# Nanobody substitutions against a GIY-YIG nuclease family protein

Target, a GIY-YIG nuclease family protein from Streptomycetaceae: MSTRGSFQKLVWHSTRSVALAHKVVPDVPGVYAYAELSELRGLAITRTWMYVGKGQSLSGRLNRHQVHLETNRLLRDWLHRSGERELHYAEVEVDMLDQAERDLISQLQPRFNRTRYAQHSLST

Starting nanobody (VHH): QVQLVETGGGLVQPGGSLRLSCTASGFTFSDYAMNWVRQAPGKGLEWLSGILAKGFFIYYADSVKGRFTISRDNAKNTLYLQMNSLQPDDTAVYFCARVRRTGSTFSDDYWGQGTQVTVSS

Predicted structure:
């Protein structure tokens, strides 16, 4: 199925205050993406996309990622390391959350998402 | 041969607006994410805004949110930056850059020559 959503409808925000983002991000439905930043020989900033998610409450969902009960171990460990990180987020109507998340995952190929496209077996 | 050519810079008064264009050739423009970057006199590079190949995901640095708008027209191989409410601090050379994706990692691999924007009374 083609991407029929309108990218022009989303208003994106970003912050480097990733650990405290849940306190400043609005309590609205939306999608988000975490990135790790690195500087390549002083010439460019490289963004590596780590995780994409959605929630009916952005602030609530982001808060759950910060607590030790986050079940995605790679994301939990990454969020508690030192390093240069960004959070990007946009308000999305509830009915469009699934589509917006899937489209964002497809385009960013984030490392830690456990979608059925990239799922690791951890049953052992 | 990859080429990126920025146009639309110039002298503008504080509070004014400019629209920058970046015309791409030598590659399939619609396959690549693109960034706008600037360099102010005596300062390093500042990444301002980026847009994915299909235009869905858009990034803005805090310094330009609400004032600058990135867009692209894949049929014209052109990237745009609409700049409103310009301030003297926005004085810089503005570059567009093509973004190479390797897995999850997005890096600038080609740059234009830049266009000068000067905001002064």
């Amino acid at each position: 199925m083609s991407t029929r959503g309108s990218f022009q409808k989303l208003v994106w925000h970003s912050t480097r205050s990733v650990a405290l983002a849940h306190k400043v991000v609005p309590d609205v439905p939306g999608v988000y993406a975490y990135a790790e930043l690195s500087e390549l020989r002083g010439l460019a900033i490289t963004r590596t996309w780590m995780y994409v998610g959605k929630g009916q409450s952005l602030s609530g969902r982001l808060n759950r990622h910060q607590v030790h009960l986050e079940t995605n171990r790679l994301l939990r460990d990454w969020l508690h390391r030192s390093g240069e990180r960004e959070l990007h987020y946009a308000e999305v109507e509830v009915d469009m959350l699934d589509q917006a998340e899937r489209d964002l995952i497809s385009q960013l190929q984030p490392r830690f998402n456990r979608t059925r496209y990239a799922q690791h077996s951890l049953s052992t | 041969q990859v080429q990126l050519v920025e146009t639309g810079g110039g002298l503008v008064q504080p509070g004014g607006s400019l629209r920058l264009s970046c015309t791409a050739s030598g590659f399939t423009f619609s396959d690549y994410a693109m960034n706008w970057v600037r360099q102010a006199p005596g300062k390093g590079l500042e990444w301002l805004s980026g847009i994915l190949a299909k235009g869905f995901f858009i990034y803005y640095a805090d310094s330009v949110k609400g004032r600058f708008t990135i867009s692209r027209d894949n049929a014209k191989n052109t990237l745009y930056l609409q700049m409103n409410s310009l301030q003297p601090d926005d004085t810089a050379v503005y570059f567009c850059a093509r973004v190479r994706r390797t897995g999850s990692t997005f890096s600038d691999d080609y740059w234009g020559q830049g266009t000068q924007v000067t905001v002064s009374s």

The site combines target strands, carrying residues 43–49 and H88, with a helix carrying A100, D103, L104, Q107 and L108. The binder's CDR2 meets this helix and the target's W12, W49 and H88, while CDR3 pairs with the backbone of target R47 and W49. Numbering is sequential along each chain and follows no antibody scheme.

All structures and binding effects here are computed and would need confirming by experiment. Each step modifies the parent, meaning the best design so far.

## Step 1: K54E and F57W

Q: In CDR2, K54 grazes target Q107, and F57 rests against target W12, W49, H88 and L104. Would K54E with F57W hurt the binder's grip?

A: Yes, predicted binding weakens, so the parent stays. W57 adds target L108, but binder L52 loses that residue and binder F56 loses target L104. The larger ring may displace its neighbours, though the charge reversal could also matter.

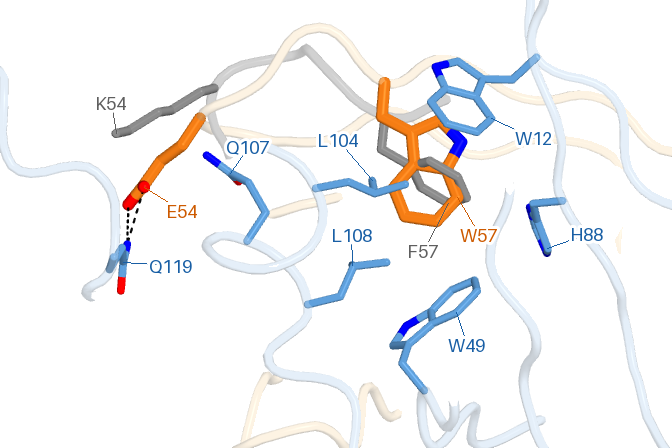
F57W and K54E near target W12, W49 and Q107, with old side chains gray, new ones orange and target residues blue. Throughout, dashed lines are the polar contacts of just the one model drawn; only those that persist from model to model count as bonds in the text.

## Step 2: F56I

Q: CDR2's F56 contacts target F7, L10, A100, D103, L104 and Q107, and its backbone hydrogen-bonds to W12. Which way does F56I shift affinity?

A: Neither way; predicted affinity is about the same, and the parent stays. I56 keeps only target F7, D103 and the backbone bond, suggesting that much of the ring's packing is dispensable.

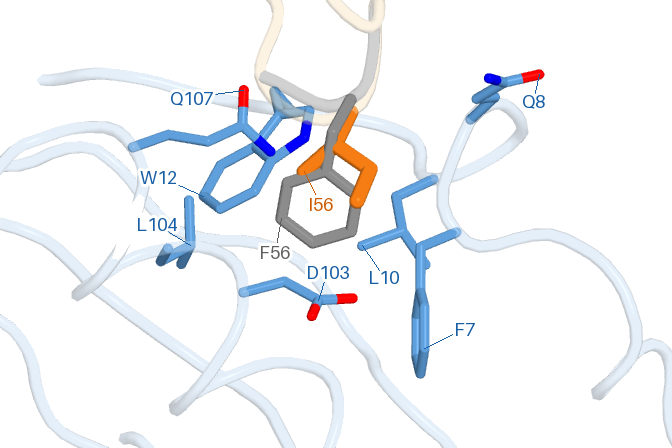
F56I beside target F7, L10, W12 and D103.

## Step 3: R101Q

Q: CDR3's R101 only brushes target Q107 and Q109. Does R101Q represent an improvement?

A: Yes, a predicted improvement, and this becomes the parent. Q101 hydrogen-bonds to target Q119 and the Q107 backbone, although binder S107 loses its bond to target T46. The shorter, neutral amide probably fits these polar partners better.

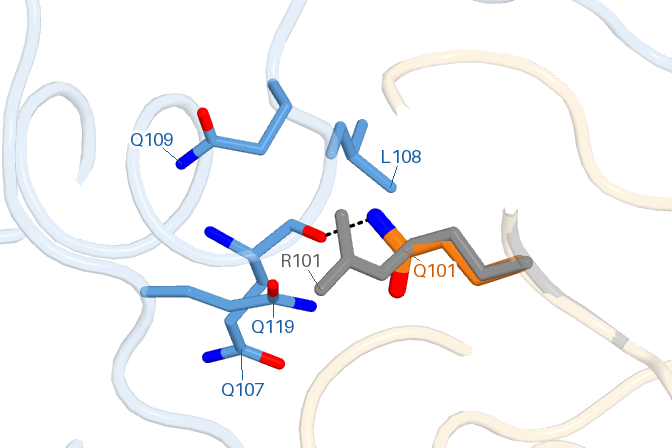
R101Q with target Q107, Q109 and Q119.

## Step 4: F57L and Q101L

Q: Binder F57 sits among the target's aromatic residues, and Q101 bonds to target Q107 and Q119. How do F57L and Q101L change affinity?

A: They are predicted to lower it sharply, and both are dropped. L57 retains only target W12, while L101 touches target Q109 but makes neither hydrogen bond. Either loss could contribute.

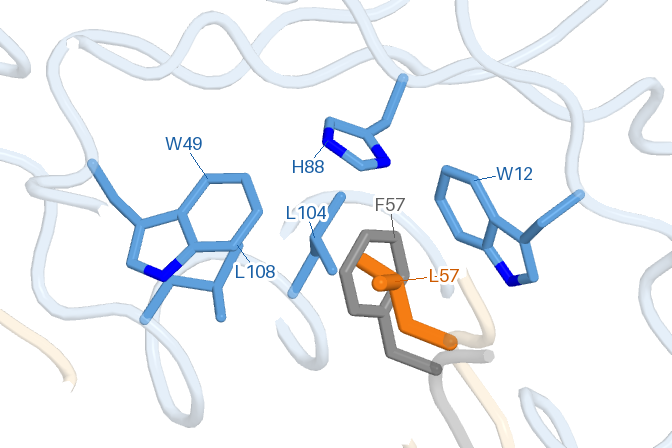
F57L among target W12, W49, H88 and L104.

## Step 5: I58T and S104F

Q: CDR2's I58 skims target W12. CDR3's S104 pairs backbones with target W49 and hydrogen-bonds to R111. After I58T and S104F, how well does the nanobody bind?

A: Less well, by prediction, so the parent stays. F104 keeps the backbone pairing and lies against target P110 and R111, but the R111 hydrogen bond goes, as does binder Y59's bond to target R47. Added packing may not repay these polar losses.

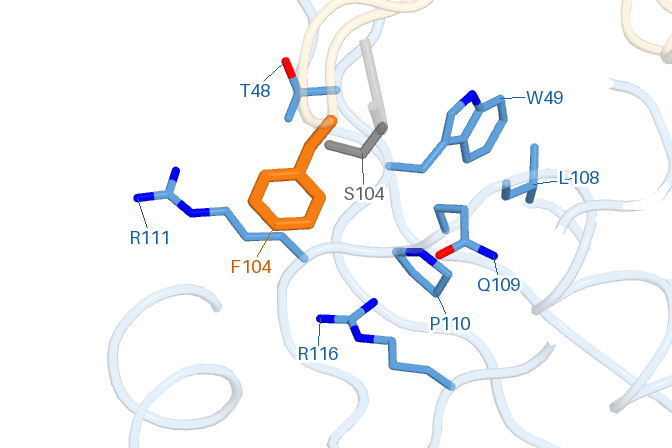
S104F near target W49, P110 and R111.

## Step 6: F106Y

Q: CDR3's F106 pairs backbones with target R47 and nestles against W49 and L108. For someone deciding whether to order F106Y, does it bind better or worse than the parent?

A: Far worse in the prediction, and it is dropped. No reliable bound arrangement emerges, so new contacts cannot be read. The added hydroxyl may be costly to bury in this nonpolar spot.

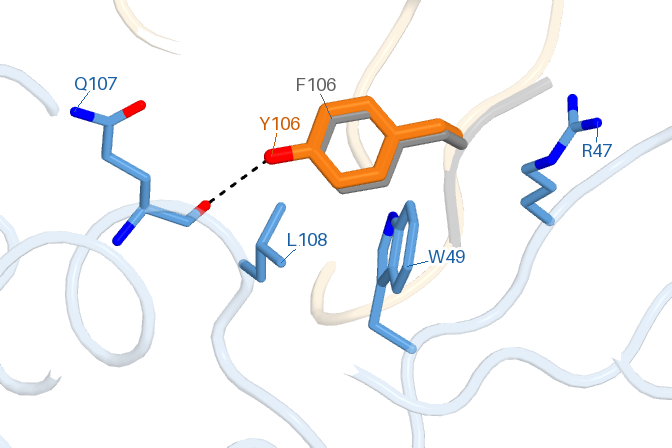
F106Y beside target R47, W49 and L108.

## Step 7: F57I and T105N

Q: Binder F57 touches target W12, W49, H88 and L104, and CDR3's T105 hydrogen-bonds to target T48. Would F57I with T105N loosen the grip?

A: Yes, modelled binding weakens, and the parent stays. N105 preserves the T48 bond, whereas I57 loses target W49 and H88, and binder F56 loses target L10 and L104. Thinner CDR2 packing is a plausible cause.

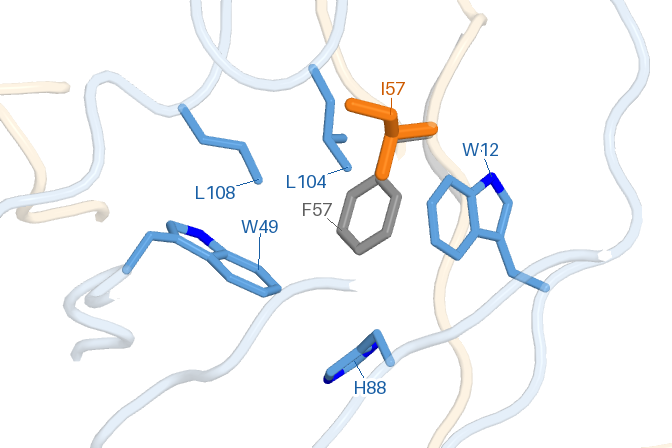
F57I with target W12, W49, H88 and L104.

## Step 8: F106R and D108M

Q: In CDR3, F106 lies against target W49 and L108, while D108 has no lasting contact. In which direction do F106R and D108M move affinity?

A: Steeply downward in the prediction, so neither is kept. The binder cannot be placed with confidence. A charge at a hydrophobic contact is a likely problem, though this pair cannot separate the two effects.

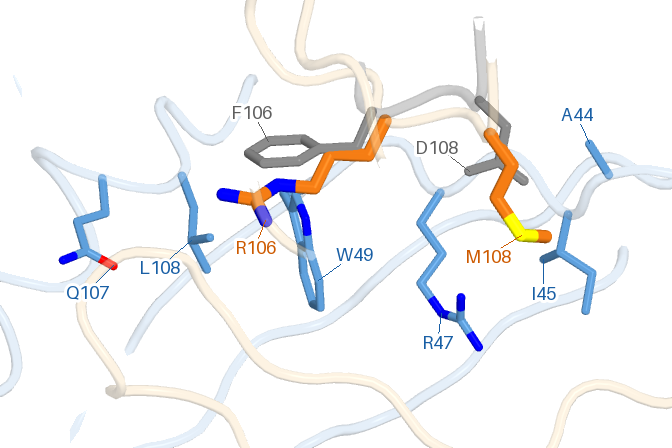
F106R and D108M near target I45, W49 and L108.

## Step 9: I58L and F106W

Q: Binder I58 hardly reaches target W12, and F106 engages target R47, W49 and L108. Are I58L and F106W an improvement?

A: No, a large predicted regression, and the parent stays. W106 keeps the same partners, and L58 gains a backbone bond with target W12. Binder L52 loses target L108, and Q101 loses its bond to target Q119. Crowding by the indole is possible, but the contacts do not fully explain so large a drop.

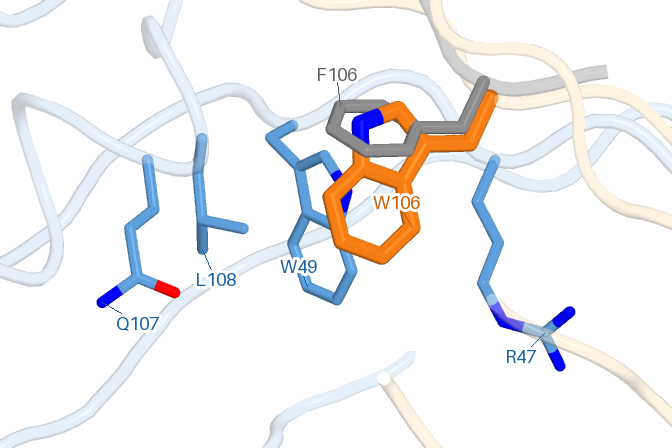
F106W beside target R47, W49 and L108.

## Step 10: F106R

Q: Binder F106 presents its ring to target W49 and L108. How does F106R alone change affinity?

A: It greatly lowers computed affinity and is dropped. Again no dependable complex emerges, so arginine is damaging without D108M. Together with the tyrosine and tryptophan variants, this suggests a need for a nonpolar ring of phenylalanine's size.

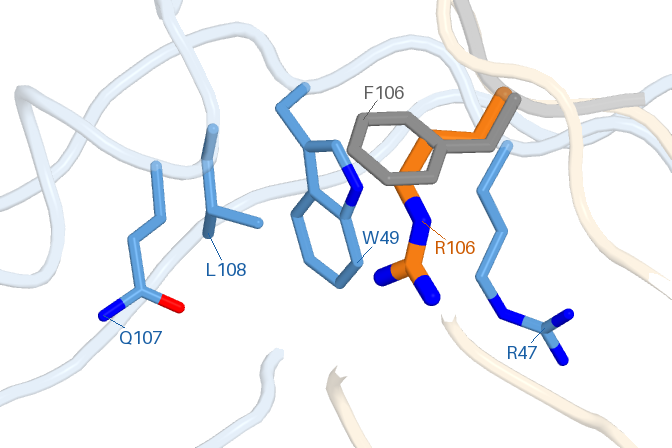
F106R with target W49, Q107 and L108.

## Step 11: F57I

Q: Binder F57 spans target W12, W49, H88 and L104. After F57I alone, how well does the nanobody bind?

A: It is expected to bind less well, so the parent stays. I57 holds only target W12, and binder F56 loses target L104. A short, branched side chain probably cannot reach across this patch.

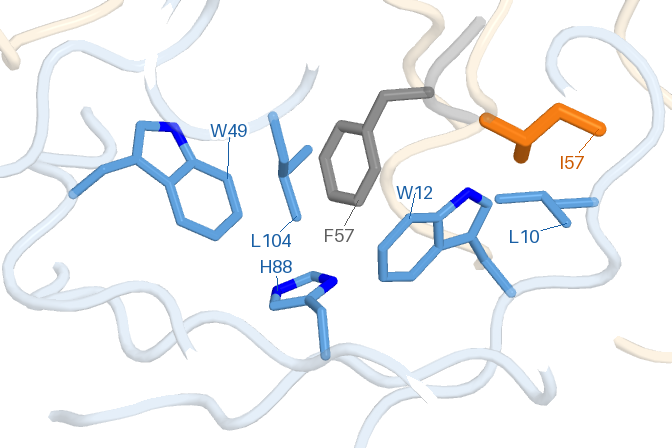
F57I among target L10, W12, W49 and H88.

## Step 12: S104R

Q: Binder S104 hydrogen-bonds to target R111 and the W49 backbone. If S104R were ordered, should it bind better or worse than the parent?

A: Much worse, as modelled, and it is dropped. R104 keeps the W49 bond, contacts target T48, Q109 and R111, and bonds to the Q109 backbone. However, binder F56 loses target F7, L10 and L104. Bulk and positive charge beside R111 may shift the whole binder.

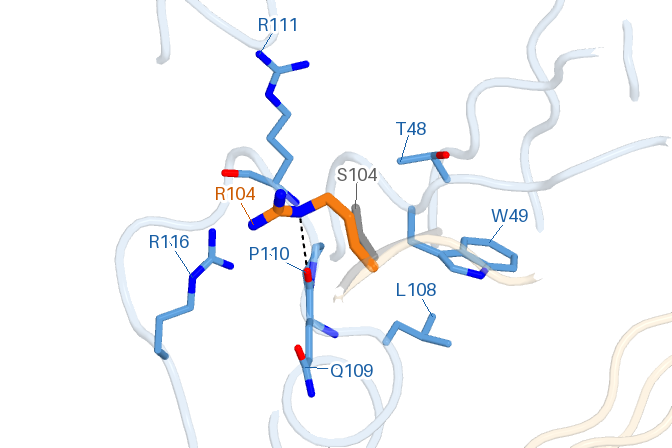
S104R near target T48, W49, Q109 and R111.

## Step 13: S104T

Q: Binder S104 lies backbone to backbone with target W49. Would S104T hurt the grip?

A: Yes, predicted binding weakens severely, and the parent stays. There is no trustworthy bound structure to inspect. Threonine adds just a methyl group yet fares worse than the phenylalanine variant, so branching next to the paired backbone may matter more than size alone.

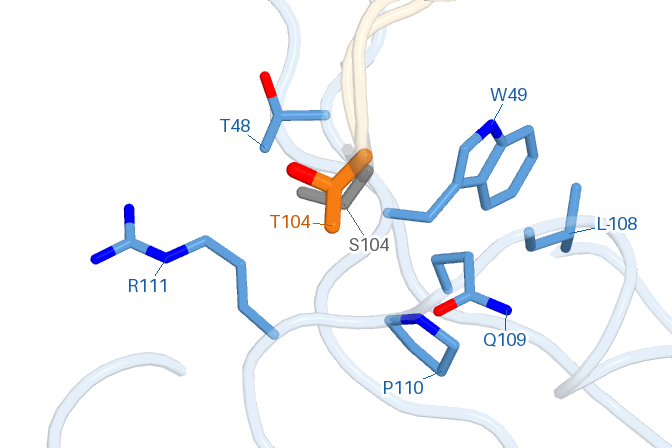
S104T beside target W49, P110 and R111.

## Step 14: S104G

Q: Binder S104 bonds to target W49 and R111. Which way does removing its side chain with S104G shift affinity?

A: Neither way; computed affinity roughly holds, and the parent keeps serine. G104 makes backbone bonds with target W49 and Q109. Close backbone approach seems more important here than the hydroxyl.

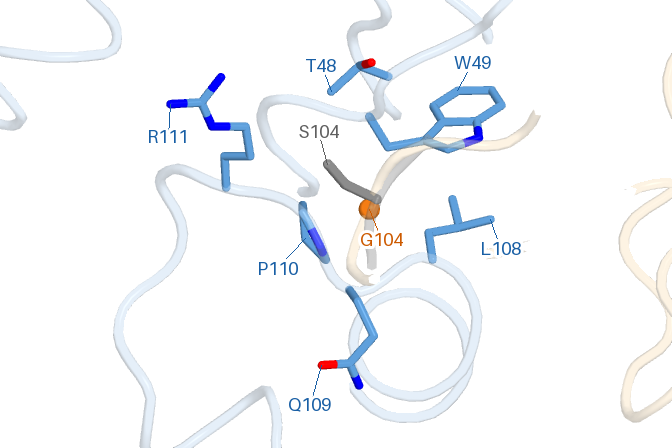
S104G with target W49, Q109 and R111.

## Step 15: F57Y and Q101Y

Q: Binder F57 occupies the patch around target W12 and W49, and Q101 bonds to target Q107 and Q119. Do F57Y and Q101Y improve binding?

A: No, they bring a large predicted regression and are dropped. The binder's placement is too uncertain to reveal why. A buried hydroxyl at 57 or a bulky ring at 101 could be responsible.

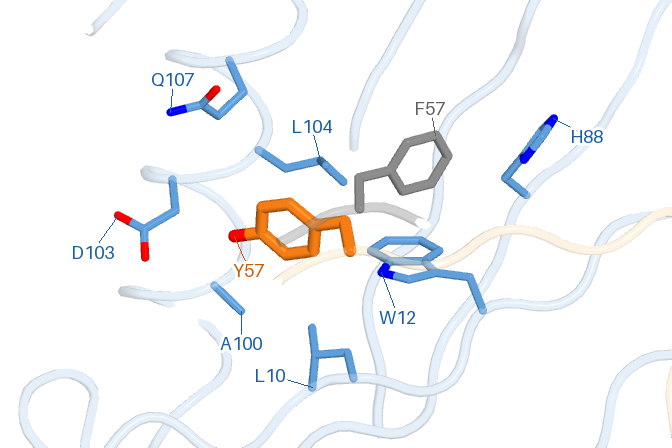
F57Y near target W12, H88 and L104.

## Step 16: F57M and D108T

Q: Binder F57 contacts target W12, W49, H88 and L104, while D108 has no regular partner. How do F57M and D108T change affinity?

A: They raise predicted affinity greatly, and this becomes the parent. M57 keeps target W12, W49 and H88 and trades L104 for L108, while T108 grazes target I45. Binder L45, W47 and Y59 gain packing against target L43, R47 and W49, respectively. Flexible, unbranched methionine may follow the patch better than rings or branched chains, and removing aspartate's charge near I45 may help. Neither substitution is tested alone.

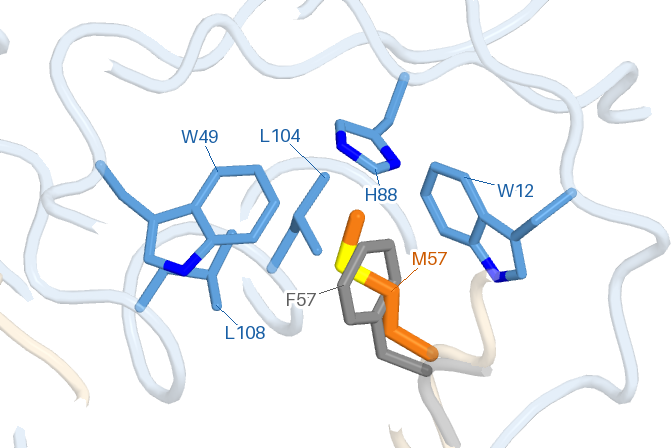
F57M among target W12, W49, H88 and L108.

## Step 17: I58T

Q: Binder I58 makes only glancing contact with target W12. After I58T alone, how well does the nanobody bind?

A: About as well as before, by prediction, so the parent stays. T58 is similarly peripheral, though binder M57 loses target L108. This tolerance points toward S104F as the problem in step 5, albeit on a different parent.

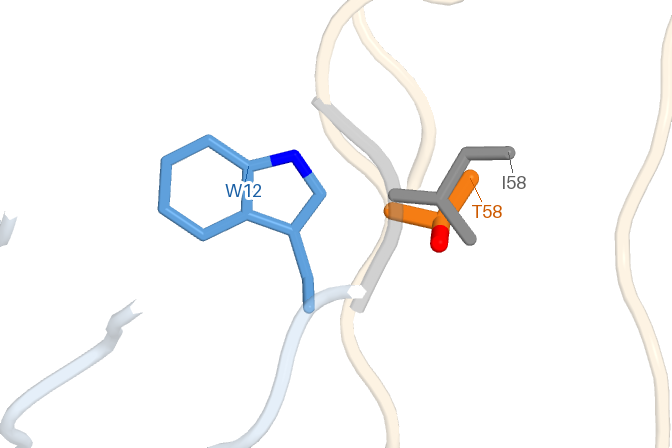
I58T beside target W12.

## Step 18: F56Y and T108P

Q: Binder F56 lies against target F7, L10, D103, L104 and Q107, and T108 brushes target I45. Weighing an order of F56Y with T108P, should one expect better or worse binding?

A: Better; predicted binding improves, and both are kept. Y56 loses target F7 but retains the other contacts and adds a hydrogen bond to the A100 backbone. P108 settles against target L40 and I45. The hydroxyl may anchor the ring, and proline may stiffen CDR3 while adding nonpolar contact, but their shares are unknown.

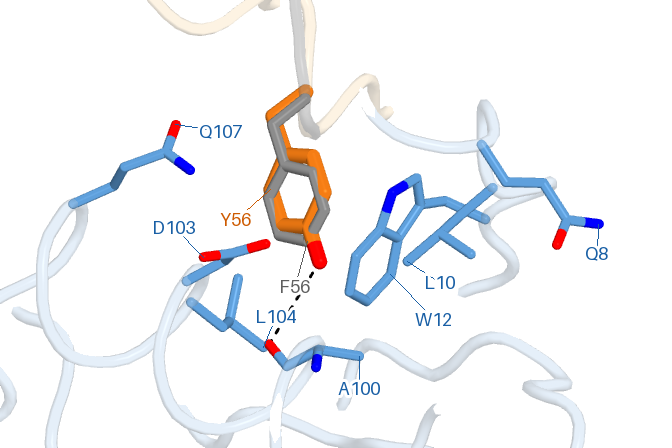
F56Y with target L10, A100, D103 and Q107.

## What this target wants

The best design overall comes from step 18 and carries F56Y, F57M, R101Q and D108P relative to the start. It is predicted to bind far better than the start, with a confidently modelled interface.

Its sequence: QVQLVETGGGLVQPGGSLRLSCTASGFTFSDYAMNWVRQAPGKGLEWLSGILAKGYMIYYADSVKGRFTISRDNAKNTLYLQMNSLQPDDTAVYFCARVRQTGSTFSPDYWGQGTQVTVSS

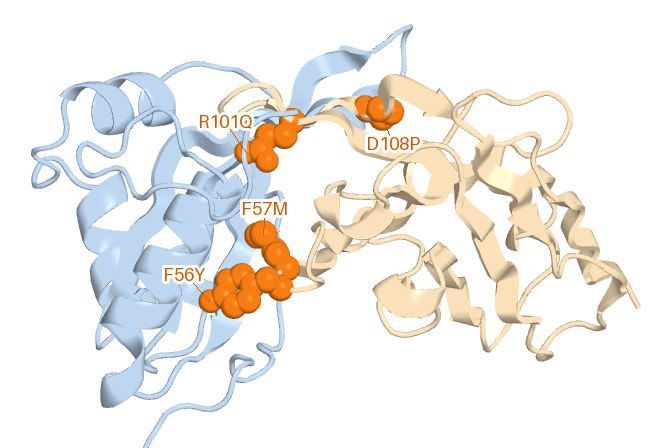
The whole final complex, with the target pale blue, the binder pale orange and side chains that differ from the start as orange spheres.

The predictions favor a CDR3 whose positions 104 and 106 pair with the backbone of target W49 and R47. Binder 104 does best as serine or glycine, and 106 as phenylalanine against target W49 and L108. Around them, the favored design has a hydrogen-bonding glutamine at 101, T105 and S107 bonded to target T48 and T46, and proline at 108 against target L40 and I45.

In CDR2, they favor a nonpolar side chain at 57 that reaches target W12, W49 and H88 together, as methionine and phenylalanine do. Binder 56 is more forgiving, with tyrosine offering a bond to the target helix, and 58 tolerates threonine.

They argue against threonine or bulky residues at binder 104, tyrosine or arginine at 106, and isoleucine at 57. Tryptophan at 106, leucine or larger rings at 57, and leucine or tyrosine at 101 also look unfavorable, though each is seen only alongside another substitution.